Client: The target is a helix-turn-helix transcriptional regulator from Mesorhizobium, possibly a single domain of it: MVTKFNTTTASEQIHNLSPREIQCIDWVSKGKSSWEIGTILGRSRNTIDFHLKNVMRKLDATSRTVAVVKALKLGIIEPP
The starting design is an 88-residue minibinder: MNYIYLKDFDVTYKGKPYRAYAWLVEEEGRLDFYLADPDDEDGVLAVYIYAEELPNGKFKMLSWEFPNGEKETPATKAMAKELIEKLN

A model of the two together, with the target as the first chain:
């Protein structure tokens, strides 16, 4: 890979979740629904759904469960 | 339920710019659009479009809804049509 010698890899940039996205996937790993996360963070369910779908897109995951597993394996979140 | 990311593109809704993100929910025959305000991480509008996938890979809109309870106004109808057009 041509970018292998850069200080930032393409993989890290592809998986660079925002702080809000990390918060959301962390709560999903703790068994919270989008409604519950919205209540915890003071945001609408639609905003939480969007953040979680962005996590799924950035981690190439087709479901929240797959996204949690990938986030754990990548060290983005800690096991609950 | 599986979500398939399709694409993102710029739209304007009620005079305000958004970045629209589109997902396919095959089990529901539904496209989930999120209009994200680039200046406000909490400024997200959701639009669900129930659609038939055609043999050519394009989508035909059957109905739409805004999950926040907004329904059939000229603005919401025009937005739903634009979302499908830009996706196709």
């Amino acid at each position: 890979m041509v970018t292998k010698f850069n200080t930032t890899t393409a993989s890290e940039q592809i998986h660079n979740l925002s702080p809000r996205e990390i918060q959301c996937i962390d709560w999903v790993s703790k068994g919270k629904s989008s409604w519950e996360i919205g209540t915890i963070l003071g945001r609408s369910r639609n905003t939480i759904d969007f953040h979680l779908k962005n996590v799924m897109r950035k981690l190439d995951a087709t479901s929240r469960t797959v996204a949690v597993v990938k986030a754990l394996k990548l060290g983005i979140i800690e096991p609950p | 339920m599986n979500y398939i990311y399709l694409k993102d593109f710029d739209v304007t809704y009620k005079g305000k710019p958004y970045r629209a993100y589109a997902w396919l929910v095959e089990e529901e025959g539904r496209l989930d659009f999120y209009l994200a305000d680039p200046d406000d991480e909490d400024g997200v509008l959701a639009v669900y479009i129930y659609a038939e996938e055609l043999p050519n890979g394009k989508f035909k809109m059957l109905s739409w809804e805004f999950p926040n309870g907004e329904k059939e106004t000229p603005a919401t109808k025009a937005m739903a049509k634009e979302l499908i057009e830009k996706l196709n």
Where do they meet?

Consultant: On a mostly helical patch of the target. The binder's strands set Y21, Y34, A36 and V44 against target F50, while its Y3, Y5 and W23 cover target K53, M56 and R57 between them. Binder D32, E41 and D42 form salt bridges with target K53, R20 and R43, respectively. All structures and binding effects here are computed, not measured.

Client: What does Y3F+Y34R do to the binder?

Consultant: It is expected to be a much weaker binder, with no reliable placement on the target. Y3, in a loop against target K53 and M56, loses only its hydroxyl. Y34, on the third strand, lies across target D49, F50 and K53 and hydrogen-bonds to that lysine. Arginine there may be repelled by K53, though the two substitutions cannot be separated.

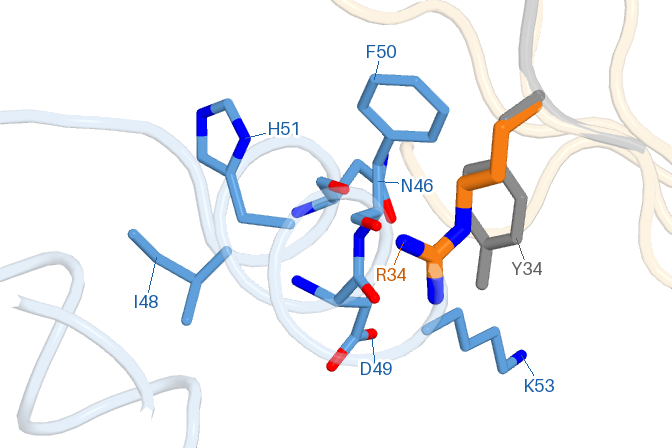
Y34R overlaid on the earlier pose near target D49, F50 and K53, with the old side chain gray, the new one orange and target residues blue. Only one of the repeated predictions is pictured each time, with dashes for its possible hydrogen bonds; a bond that most other predictions lack is treated as absent in the text.

Client: And Y34E+E41K?

Consultant: A much weaker binder is expected, and its pose is uncertain. Glutamate at 34 gives up the ring against target F50 and brings negative charge near target D49. Lysine at loop position 41 puts a positive charge where glutamate pairs with target R20. Either could hurt.

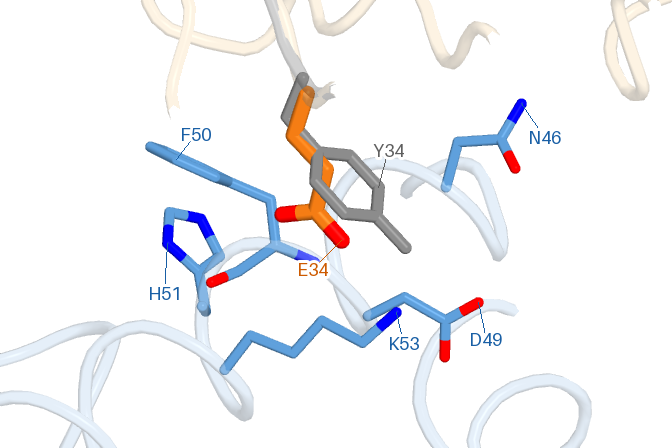
Y34E overlaid on the earlier pose beside target D49, F50 and K53.

Client: How about D42Y+V44F?

Consultant: This is expected to bind far more weakly, with no dependable pose. Tyrosine cannot replace the salt bridge from loop residue D42 to target R43. Phenylalanine may also crowd the spot where V44, on the fourth strand, meets target T47 and F50.

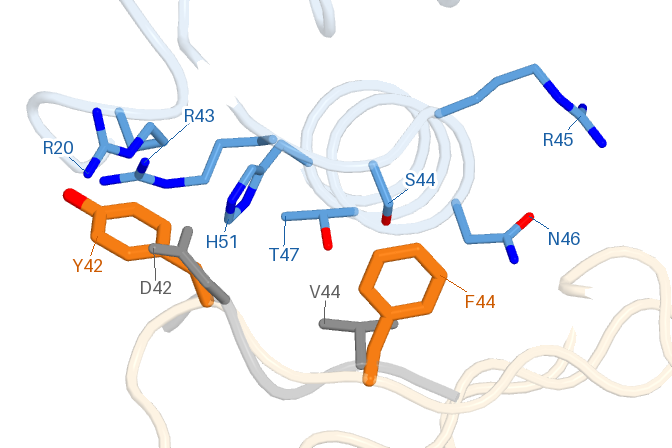
D42Y+V44F overlaid on the earlier pose near target R43, N46 and T47.

Client: What comes of N2I+E26P+L54Y+P67V?

Consultant: It is expected to be a stronger binder and becomes the working design. The contacts do not explain why. I2 only grazes target T62, which N2 rests against, and V67 brushes target N46. Binder positions 26 and 54 make no lasting contact, and the bridge from E41 to target R20 disappears. No single substitution can take the credit.

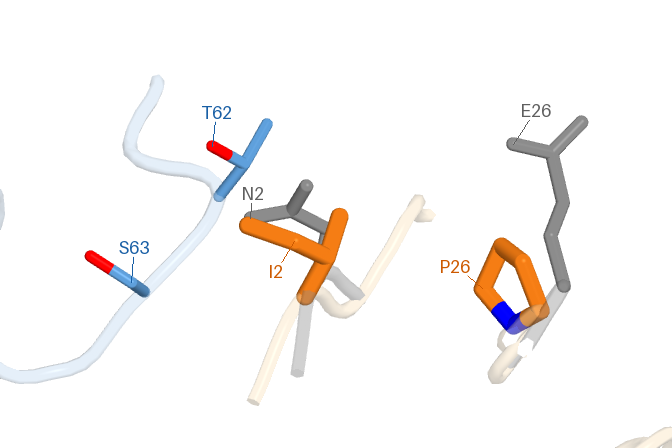
N2I+E26P, with target T62 and S63.

Client: Building on that, Y3W+D42H+V44W+V67S?

Consultant: Expect a much weaker binder, without a trustworthy pose. Tryptophans add bulk at position 3, against target K53 and M56, and at 44, against target T47 and F50. Histidine removes the acid facing target R43, while serine replaces a peripheral valine. Crowding and lost charge pairing are both plausible causes.

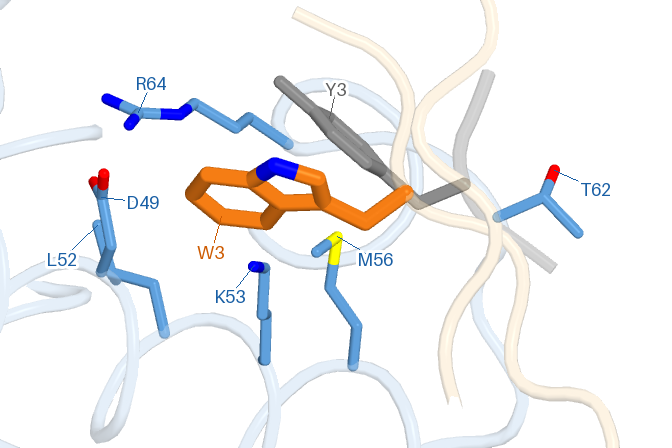
Y3W near target K53, M56 and T62.

Client: What about E41L+D42K?

Consultant: The variant is expected to be far weaker, and its placement is unresolved. E41 only skims target R20, T47 and H51 in the working design, but D42 still pairs with target R43. Swapping both acids for a leucine and a lysine leaves a positive loop facing arginines, a likely mismatch.

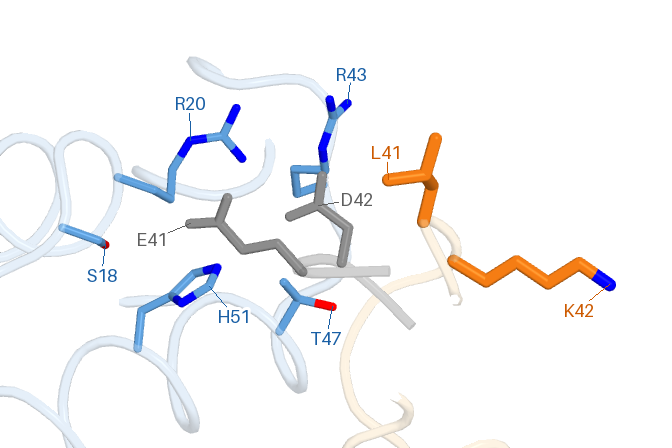
E41L+D42K overlaid on the earlier pose near target R20, R43, T47 and H51.

Client: How does P26D+A46L+W64Y+I84L fare?

Consultant: It is expected to be a weaker binder. Only A46, on the fourth strand, contacts the target, at N46, and leucine loses that contact. Binder V44 also leaves target T47 and F50, and D32 loses its bridge to target K53, although new contacts form with target T62, R57 and H51. Leucine may shift the strand, but the other substitutions could alter the fold.

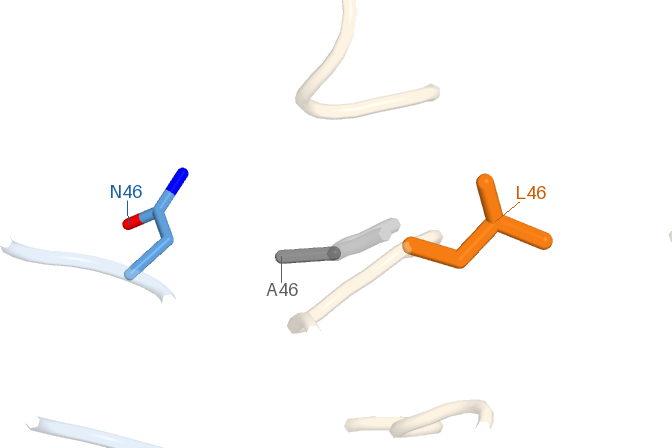
A46L beside target N46.

Client: And a round with Y5F+E41V+D42F+A46G?

Consultant: A far weaker binder is the expectation. F5 keeps the tyrosine's contact with target R57, but V41 and F42 make no sustained contact, so the bridge to target R43 is gone. G46 scarcely reaches target N46, and binder W23 slips from target M56 and R57 toward N54. Losing the acidic loop's hold may let the interface slide.

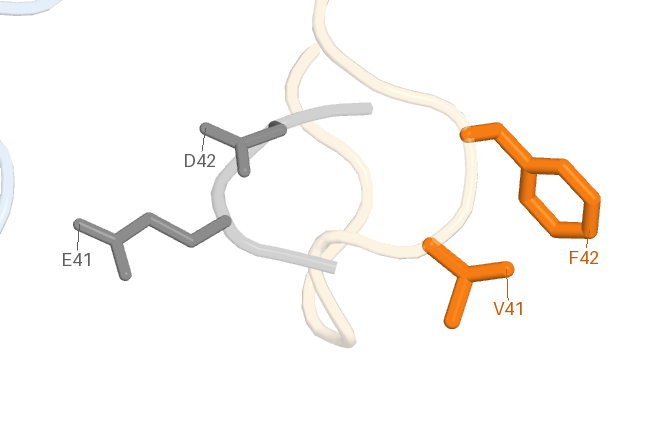
D42F+E41V with the old binder overlaid on the new pose, and no target residue near enough to show.

Client: What happens with M1E+Y34E+E41Q+D42L?

Consultant: It is expected to bind much more weakly, with no credible pose. M1 and E41 have only glancing contacts to lose. The likelier costs are the Y34 ring against target D49, F50 and K53 and the D42 charge beside target R43, both removed at once.

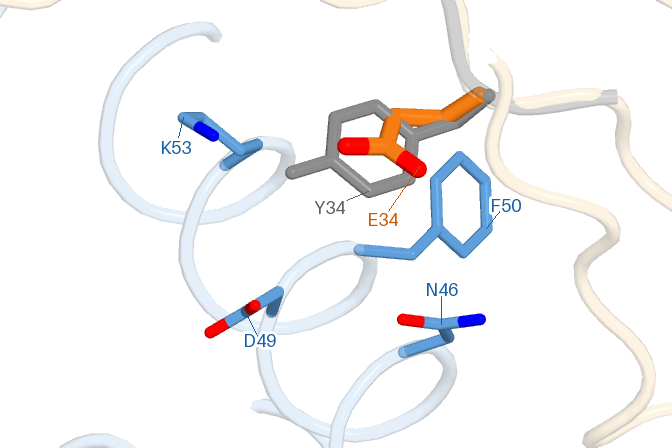
Y34E overlaid on the earlier pose near target N46, D49, F50 and K53.

Client: Take Y5D+W23Y.

Consultant: That is expected to be a much weaker binder. W23, on the second strand, spans target K53, M56 and R57, whereas tyrosine reaches only K53. Aspartate at position 5, on the first strand, still touches target R57 but forms no salt bridge. Binder V67 gains a backbone hydrogen bond to target N46, yet the lost aromatic surface probably matters more.

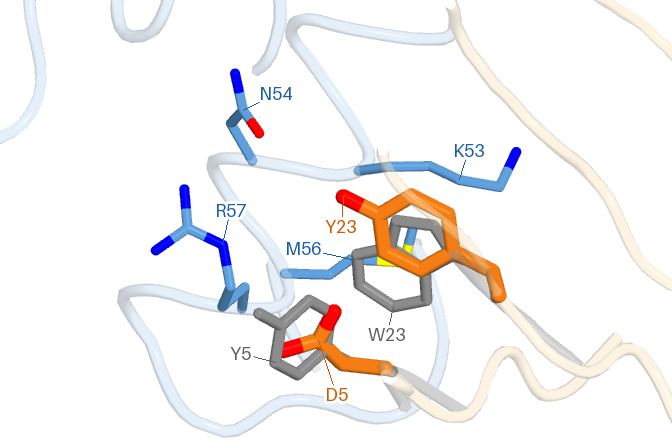
W23Y+Y5D beside target K53, M56 and R57.

Client: What does E28A+T73S give?

Consultant: A stronger binder is expected, and this becomes the working design, keeping the earlier substitutions. Both positions lie in loops with no persistent target contact, before or after. Binder V67 gains a backbone hydrogen bond to target N46, but the previous round gains it too, so that bond is no guarantee. Any benefit is presumably indirect.

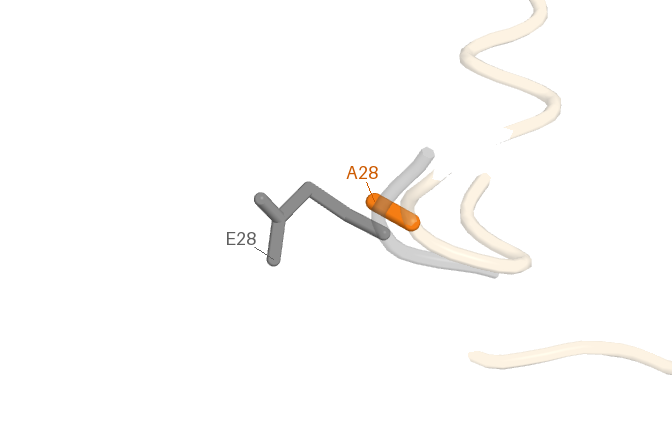
E28A, with no target residue near enough to show.

Client: From there, M1K+Y21L+Y34H+V67S?

Consultant: It is expected to be far weaker as a binder. L21, on the second strand, keeps target F50 but loses R57. H34 hydrogen-bonds to target K53 and stays against F50, but no longer reaches D49. S67 touches target N46 without the backbone bond, and position 1 stays marginal. Binder D42 gains links to target R20 and H51, which apparently cannot offset the reduced coverage.

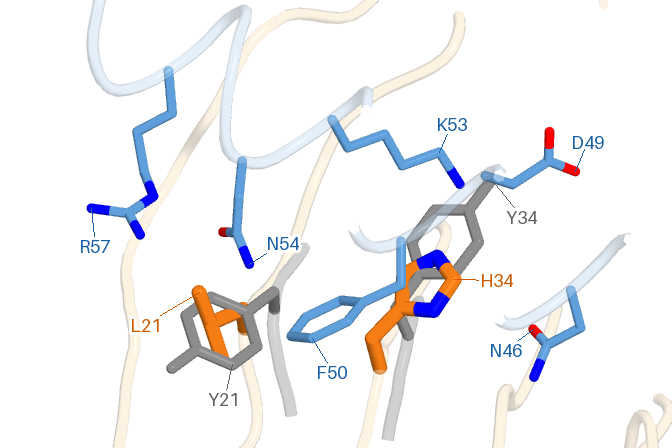
Y34H+Y21L near target D49, F50, K53 and R57.

Client: How about V44W+L45S?

Consultant: The expected result is a weaker binder. W44 retains the valine's contacts with target N46, T47 and F50 and adds a hydrogen bond to T47, while S45 loses a faint touch on N46. The acidic loop gains polar contacts too. However, binder Y21 leaves target F50, Y34 leaves target D49, and V67 loses its backbone bond. The large ring may fit at its neighbors' expense, or serine may loosen the strand.

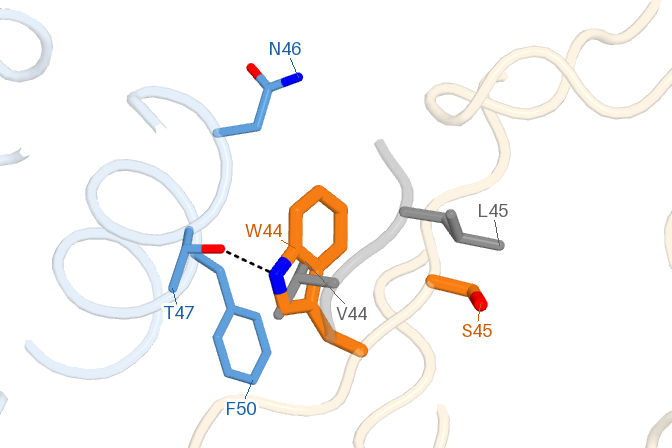
V44W+L45S beside target N46, T47 and F50.

Client: And Y21M+N68V?

Consultant: It is expected to bind about equally well, so the working design stays. M21 keeps target F50 and trades R57 for K53 and N54. Valine at loop position 68 cannot keep the asparagine's hydrogen bond to target N46, but the backbone of binder V44 gains one there. The gains and losses may simply balance.

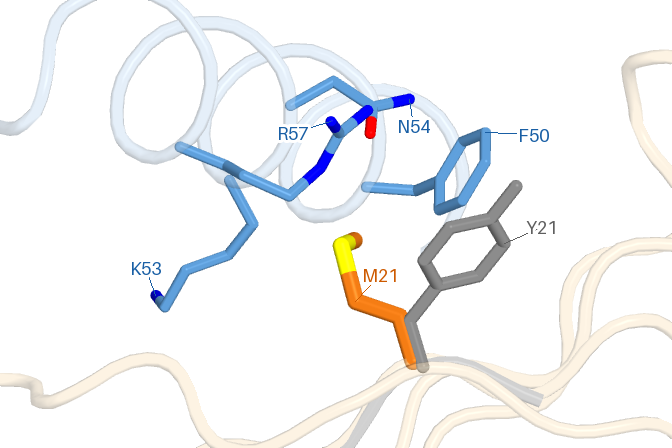
Y21M among target F50, K53, N54 and R57.

Client: What about Y5R+D42S?

Consultant: Expect a far weaker binder whose pose is in doubt. Arginine replaces the ring against target R57 with a like charge. D42 touches target R43 and T47, with a backbone hydrogen bond to T47. Serine could in principle keep that bond, but not the salt bridge to R43. Both substitutions plausibly suit this positive surface poorly.

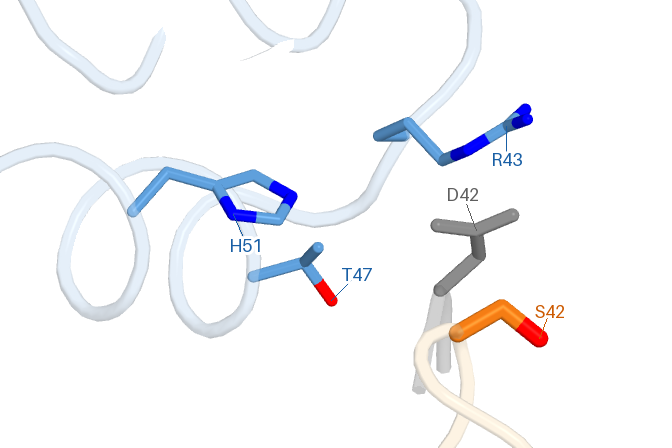
D42S near target R43, T47 and H51.

Client: How does I2S+Y34F do?

Consultant: It is expected to be a much weaker binder, though the contacts change little. S2 only brushes target T62, where I2 rests against it. F34 meets target D49, F50 and K53 just as tyrosine does, and V67 keeps touching target N46 but loses its backbone bond. The missing hydroxyl could matter, but Y34 shows no hydrogen bond to K53 in this working design, so the size of the drop is unexplained.

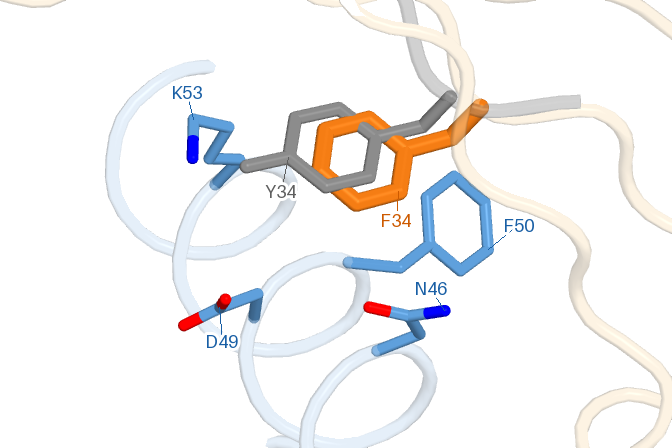
Y34F beside target D49, F50 and K53.

Client: Which design comes out best overall?

Consultant: The one carrying N2I+E26P+E28A+L54Y+P67V+T73S: MIYIYLKDFDVTYKGKPYRAYAWLVPEAGRLDFYLADPDDEDGVLAVYIYAEEYPNGKFKMLSWEFVNGEKESPATKAMAKELIEKLN
It is expected to be a much stronger binder than the start, with a confidently modelled interface in which E41 again pairs with target R20.

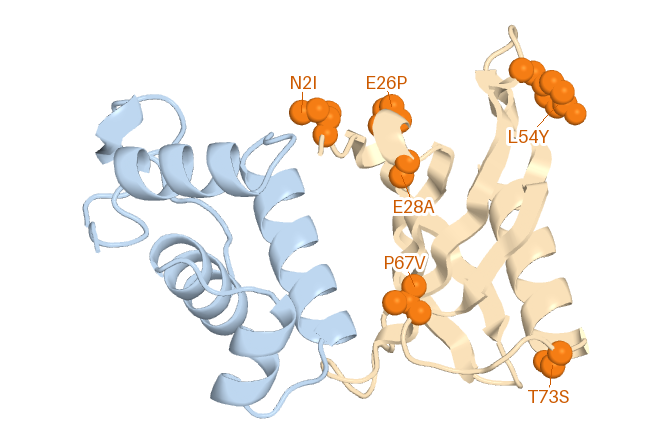
The final complex, with the target pale blue, the binder pale orange and side chains that differ from the start as orange spheres.

Client: So what does this target want from a binder?

Consultant: The predictions favor broad aromatic coverage with an acidic loop beside it. That means Y34 over target D49, F50 and K53, and W23, Y3 and Y5 across target K53, M56 and R57, with Y3 also bonding backbone to backbone with target T62. In the loop, they favor D42 facing target R43 and, less consistently, E41 facing target R20. Every variant replacing Y34 or D42 is predicted to be much weaker, though always alongside other substitutions.

Compact side chains are favored at binder A36, V44 and A46, against target F50, T47 and N46. Binder positions 21 and 68 look more tolerant, accepting methionine and valine together. The predicted gains come from substitutions at the rim or away from the target, with the central residues intact. Avoid positive charges facing the target's arginines and lysine, loss of the loop's acids, smaller replacements for Y34 or W23, and extra bulk on the fourth strand at 44 or 46.